# Side-chain swaps in a minibinder against a Streptomyces carrier domain

The target was a carrier domain-containing protein from an unclassified Streptomyces, possibly a single domain of it. The site was a mostly helical surface of leucine, isoleucine and small residues, mixed with acidic side chains and arginines.

Target sequence: MTAAVRTTLDTVRTLIKGSLEHPALLDRLGDEEDFARAGIGSGELIRIALSLEDELGRPLQDEELLGLTSVRAVASLIGAEAN

Starting binder, 89 residues: SRRFLRRLIRLVRRFLKLFKFEVRKGLRSEEERKRDIDDFLDFIKELIPAEPDFPGGKEFIERLKEFFEAVLEGDEERARELFEKLANM

Nothing here was measured; all structures and outcomes were computed. The binder met the site mainly through helices 1 and 2, and each variant was made from the current lead, the best design up to that point. Residues belong to the binder unless marked as the target's.

## 1. Arg35Lys and Phe43Ile

The Arg35Lys/Phe43Ile variant looked like an improvement in the predictions and became the current lead. On helix 2, Lys35 formed a salt bridge to target Glu21, where arginine had found no steady partner. Ile43 packed against target Ile46 and Arg47 instead of target Arg47 and Leu50, and Glu46 gained a salt bridge to target Arg47. Better charge pairing may have helped, though neither swap was isolated.

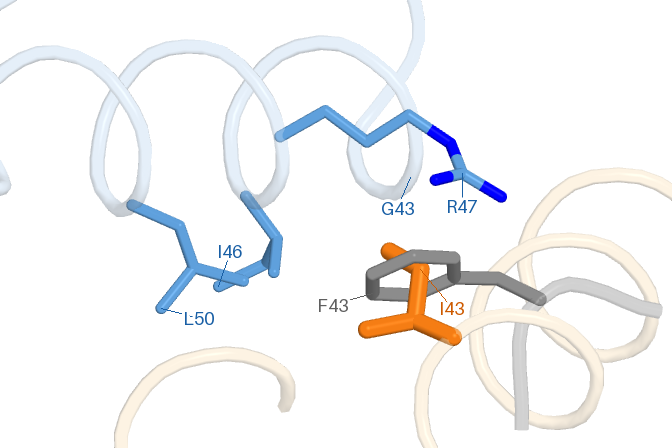
Phe43Ile beside target Gly43, Ile46, Arg47 and Leu50, with the old side chain gray, the new one orange and target residues blue. Only one of the repeated predictions is pictured each time, with dashes for its possible hydrogen bonds; the discussion ignores those that don't recur across predictions.

## 2. Arg10Lys and Phe21Asp

Carrying Arg10Lys and Phe21Asp, the binder was predicted to be stronger than the current lead, and both swaps were kept. On helix 1, position 10 lost its hydrogen bond to the backbone of target Leu60, while Asp21 met target Leu66 where phenylalanine had made no lasting contact. These changes did not readily explain the gain.

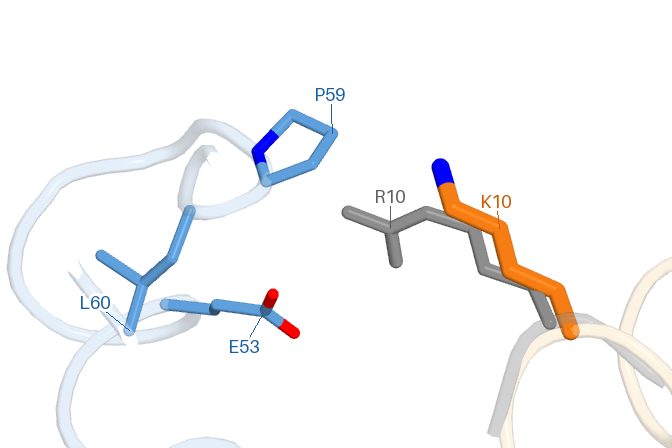
Arg10Lys with target Glu53, Pro59 and Leu60.

## 3. Asp36Tyr and Phe40Leu

In silico, Asp36Tyr with Phe40Leu lowered predicted affinity sharply, and the pair was dropped. On helix 2, Asp36 had rested against target Gly41; tyrosine instead touched target Ser42 and made a backbone hydrogen bond to it. Leu40 retained target Ile46 and added target Ser42. The binder shifted, perhaps to accommodate the tyrosine ring, and Arg14 lost its salt bridge to target Glu53.

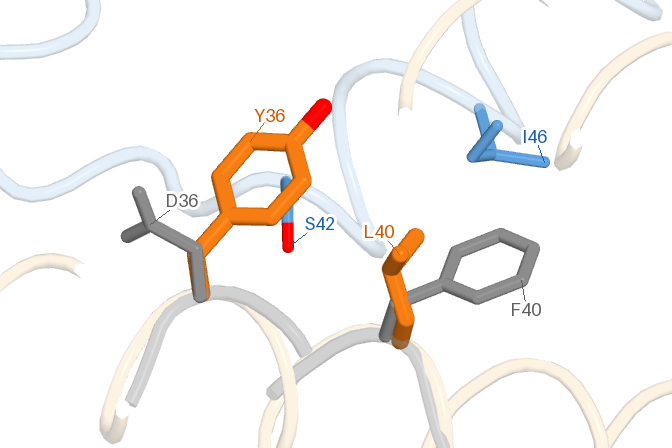
Asp36Tyr and Phe40Leu near target Ser42 and Ile46, with the old binder laid onto the new pose.

## 4. Lys25Arg

Lys25Arg was expected to strengthen the complex and was carried forward. In the current lead, Lys25 on helix 1 had lacked a stable partner. Arginine formed a salt bridge to target Asp34, which apparently outweighed the repulsion from nearby target Arg37. Its longer reach and broad guanidinium group may have suited that carboxylate.

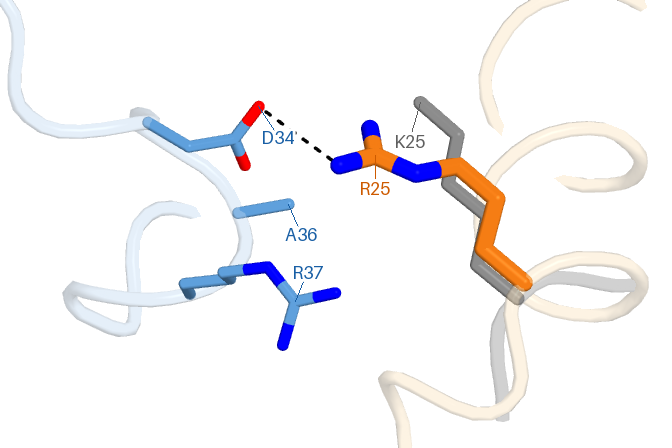
Lys25Arg with target Asp34, Ala36 and Arg37.

## 5. Leu18Ala and Asp42Glu

As for Leu18Ala with Asp42Glu, modelled binding was far looser, so the current lead stood. Leu18 on helix 1 had nestled against target Leu45, Ile46 and Leu65, whereas alanine only grazed target Ser42 and Leu45. Position 42 on helix 2 brushed target Arg47 either way, making lost hydrophobic packing the likelier cause.

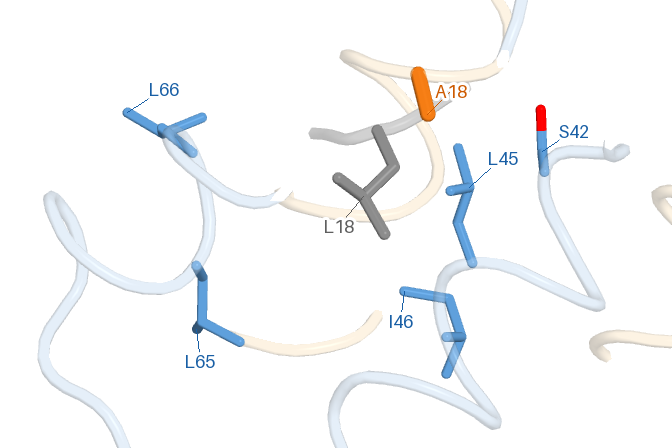
Leu18Ala with target Ser42, Leu45, Ile46, Leu65 and Leu66.

## 6. Asn88Ala

With Asn88Ala made, predicted binding was comparable, and the swap was not kept. Neither side chain at this helix 4 position engaged the target. Lys17 stopped packing against target Asp62, at no evident cost.

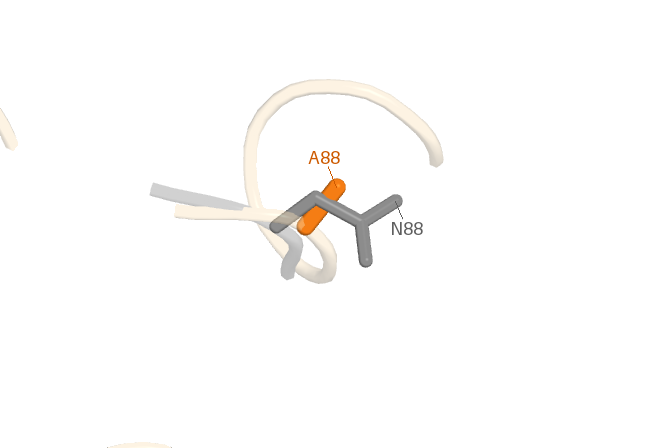
Asn88Ala, with no target residue near enough to draw.

## 7. Phe15Tyr and Asp36Glu

The Phe15Tyr/Asp36Glu variant looked like a large step backward in the predictions and was discarded. Phe15 on helix 1 had covered target Ser42 and Ile46, but tyrosine held only the serine. Glu36 left target Gly41 to hydrogen-bond with that same serine, and the pose moved. Either an added hydroxyl beside a nonpolar patch or the longer acid could have been responsible.

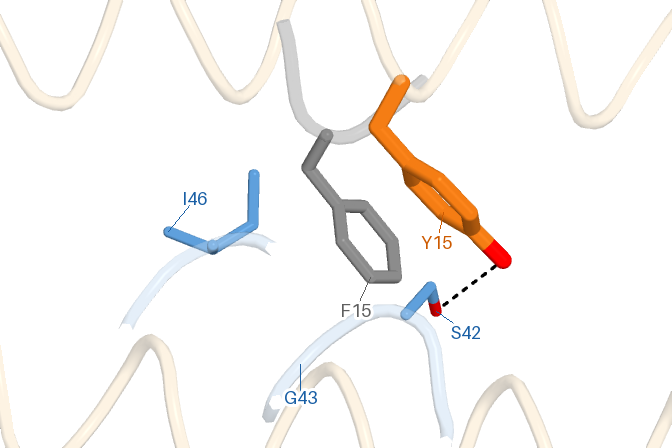
Phe15Tyr with target Ser42, Gly43 and Ile46.

## 8. Asp42Glu

Carrying Asp42Glu alone, the binder was predicted to be much like the current lead, which stayed. Both acids only skimmed target Arg47. This pointed to Leu18Ala as the source of the large loss in variant 5.

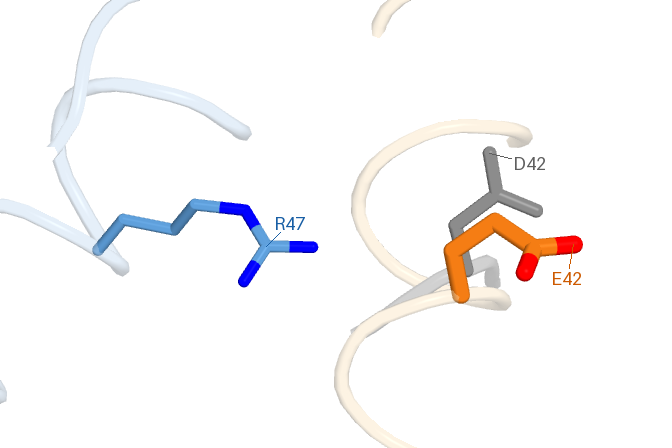
Asp42Glu beside target Arg47.

## 9. Phe15Asn and Lys35Asn

Phe15Asn with Lys35Asn greatly lowered computed affinity and was rejected. The swaps removed the ring lying on target Ser42 and Ile46 and the charge paired with target Glu21. Either loss might have mattered, but the binder could not be placed reliably, so its new contacts were unknown.

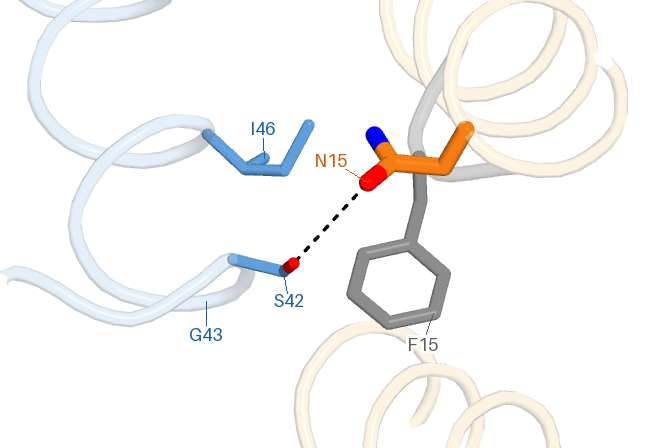
Phe15Asn with target Ser42, Gly43 and Ile46.

## 10. Lys17Val and Glu22Ala

Lys17Val and Glu22Ala were expected to leave the complex about as stable, and were not adopted. On helix 1, position 17 traded a salt bridge with target Asp62 for packing against target Leu66. Ala22 gave up glutamate's contact with target Ala36 and hydrogen bond to target Ser42, and Arg14 lost its bridge to target Asp62. Those contacts were perhaps dispensable, or offset by the new packing.

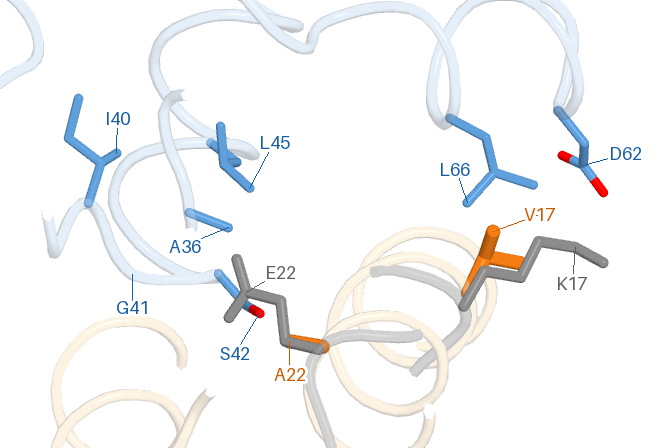
Glu22Ala and Lys17Val with target residues including Ala36, Ser42, Asp62 and Leu66.

## 11. Asp36Gln and Ile43Asp

For Asp36Gln with Ile43Asp, modelled binding was much looser, and neither swap was retained. The binder took a different pose, with Gln36 away from target Gly41. Asp43 hydrogen-bonded to the backbone of target Ser42, replacing isoleucine's packing against target Ile46 and Arg47. A carboxylate plausibly suited that nonpolar contact poorly, though Gln36 could also have contributed.

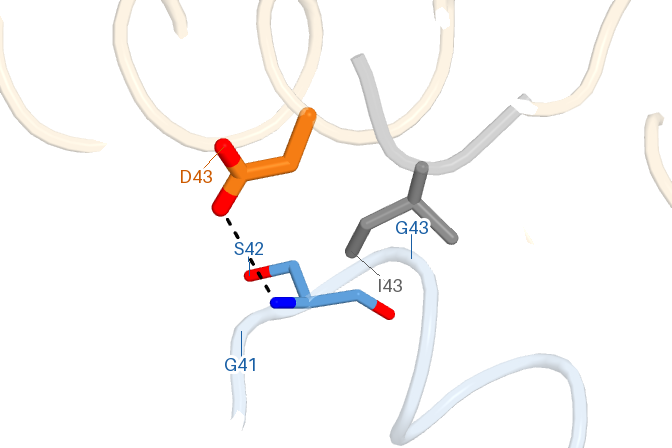
Ile43Asp near target Gly41, Ser42 and Gly43, with the old binder laid onto the new pose.

## 12. Lys17Asn

When Lys17Asn was made, predicted binding was comparable, and the current lead remained. Asparagine surrendered the salt bridge to target Asp62 and scarcely reached target Leu66. As in variant 10, that bridge seemed to add little, as is common for charge pairs competing with water.

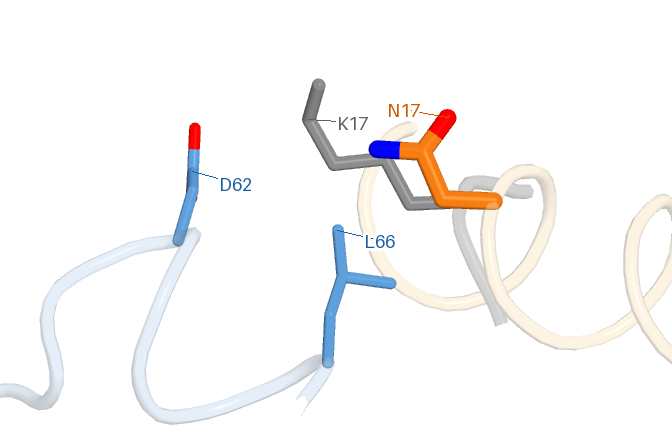
Lys17Asn with target Asp62 and Leu66.

## 13. Arg14Met and Leu27Arg

The Arg14Met/Leu27Arg variant looked like a major setback in the predictions and was set aside. Arg14 on helix 1 had bridged target Glu53 and Asp62 and hydrogen-bonded to the backbone of target Leu60; methionine offered only packing against target Leu50 and Leu65. In the loop, Leu27 had lain against target Ala36 and Arg37, while Arg27 paired with target Asp34 but approached the like charge of target Arg37. Both changes may have cost something.

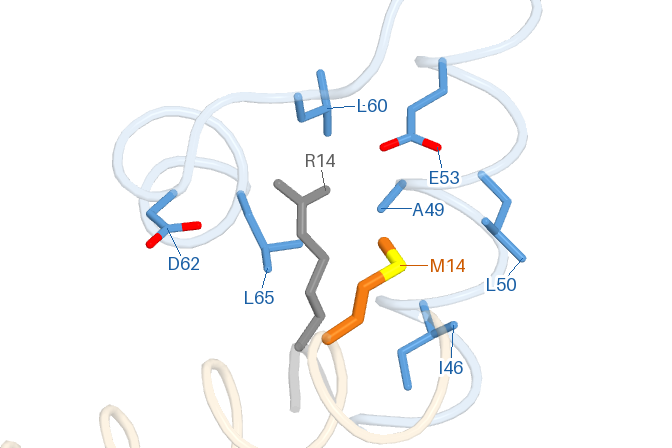
Arg14Met with target residues including Leu50, Glu53, Leu60, Asp62 and Leu65.

## 14. Arg13Trp and Asp36Leu

Carrying Arg13Trp and Asp36Leu, the binder was predicted to be far weaker than the current lead, which was retained. Position 13 on helix 1 made no steady contact before or after. Leu36 left target Gly41 and only brushed target Ser42, while the binder shifted and Leu18 lost target Leu45. Suspicion therefore fell mainly on Asp36Leu, although it was not isolated.

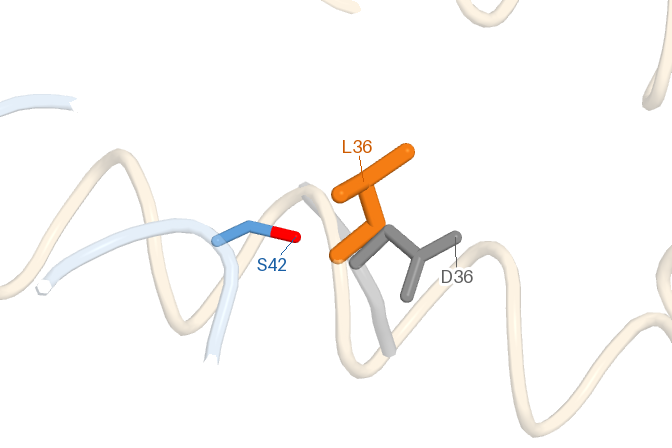
Asp36Leu near target Ser42, with the old binder laid onto the new pose.

## 15. Arg25Trp and Leu27Tyr

In silico, Arg25Trp with Leu27Tyr cut predicted affinity steeply, and the pair was dropped. Trp25 exchanged the salt bridge to target Asp34 for packing against target Leu45, and Tyr27 lost leucine's hold on target Ala36 and Arg37. The pose shifted, suggesting that this region accommodated the aromatic pair poorly.

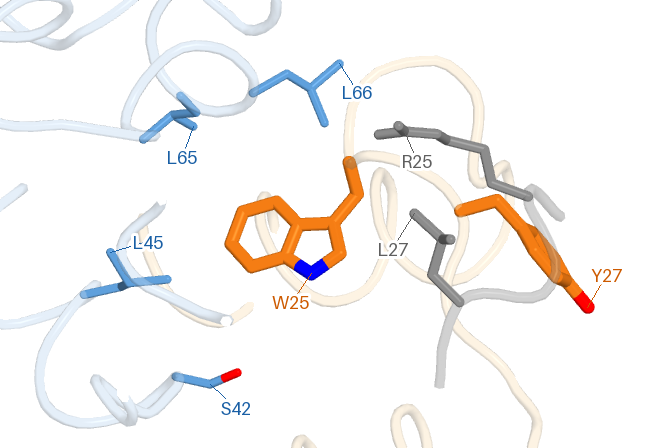
Arg25Trp and Leu27Tyr with target Ser42, Leu45, Leu65 and Leu66, the old binder laid onto the new pose.

## 16. Leu27Ile and Asp36Glu

Leu27Ile and Asp36Glu were expected to weaken the complex greatly and were not kept. Ile27 still met target Ala36 and Arg37, and Glu36 still met target Gly41. Elsewhere, Leu11 lost packing against target Ile46 and Glu22 against target Ser42, while Arg28 gained hydrogen bonds to the target backbone. The contacts did not explain so large a loss.

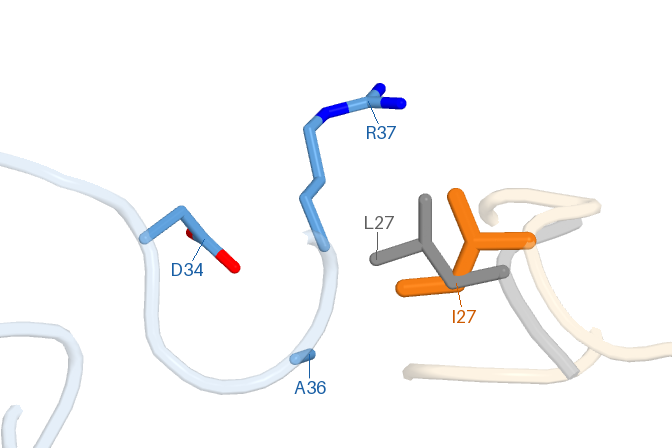
Leu27Ile with target Asp34, Ala36 and Arg37.

## The final design

The best design was variant 4, carrying Arg10Lys, Phe21Asp, Lys25Arg, Arg35Lys and Phe43Ile. It was predicted to bind far better than the start, with a confidently modelled interface.

Final sequence: SRRFLRRLIKLVRRFLKLFKDEVRRGLRSEEERKKDIDDFLDIIKELIPAEPDFPGGKEFIERLKEFFEAVLEGDEERARELFEKLANM

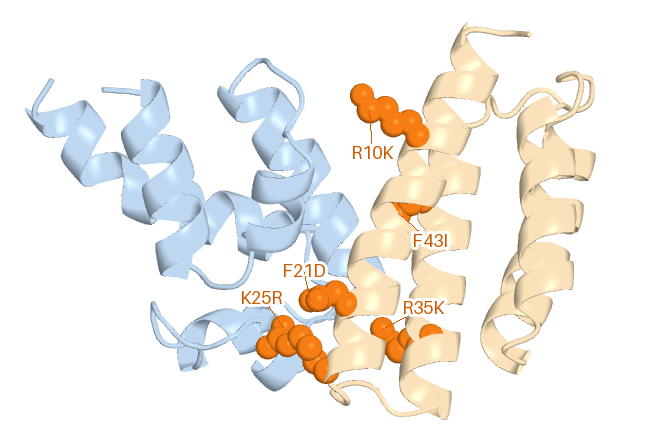
The final complex, with the target pale blue, the binder pale orange and side chains that differ from the start as orange spheres.

## What this target wanted from a binder

The predictions favored nonpolar side chains around target Ile46, supplied by Leu11, Phe15, Leu18, Phe40 and Ile43, with the clearest evidence for Leu18. Around them they favored complementary charges: Arg14 at target Glu53 and Asp62, Arg25 at target Asp34, Lys35 at target Glu21 and Glu46 at target Arg47. They also favored keeping Leu27 against target Ala36 and Arg37, and the short Asp36 against target Gly41. Every replacement at those two positions fared far worse, though always alongside another swap.

Positions 17, 22, 42 and 88 tolerated the swaps tried. The predictions argued against trimming Leu18 to alanine and, less certainly because the swaps were paired, against polar groups at 15 or 43, uncharged residues at 14, 25 or 35, and larger side chains at 36.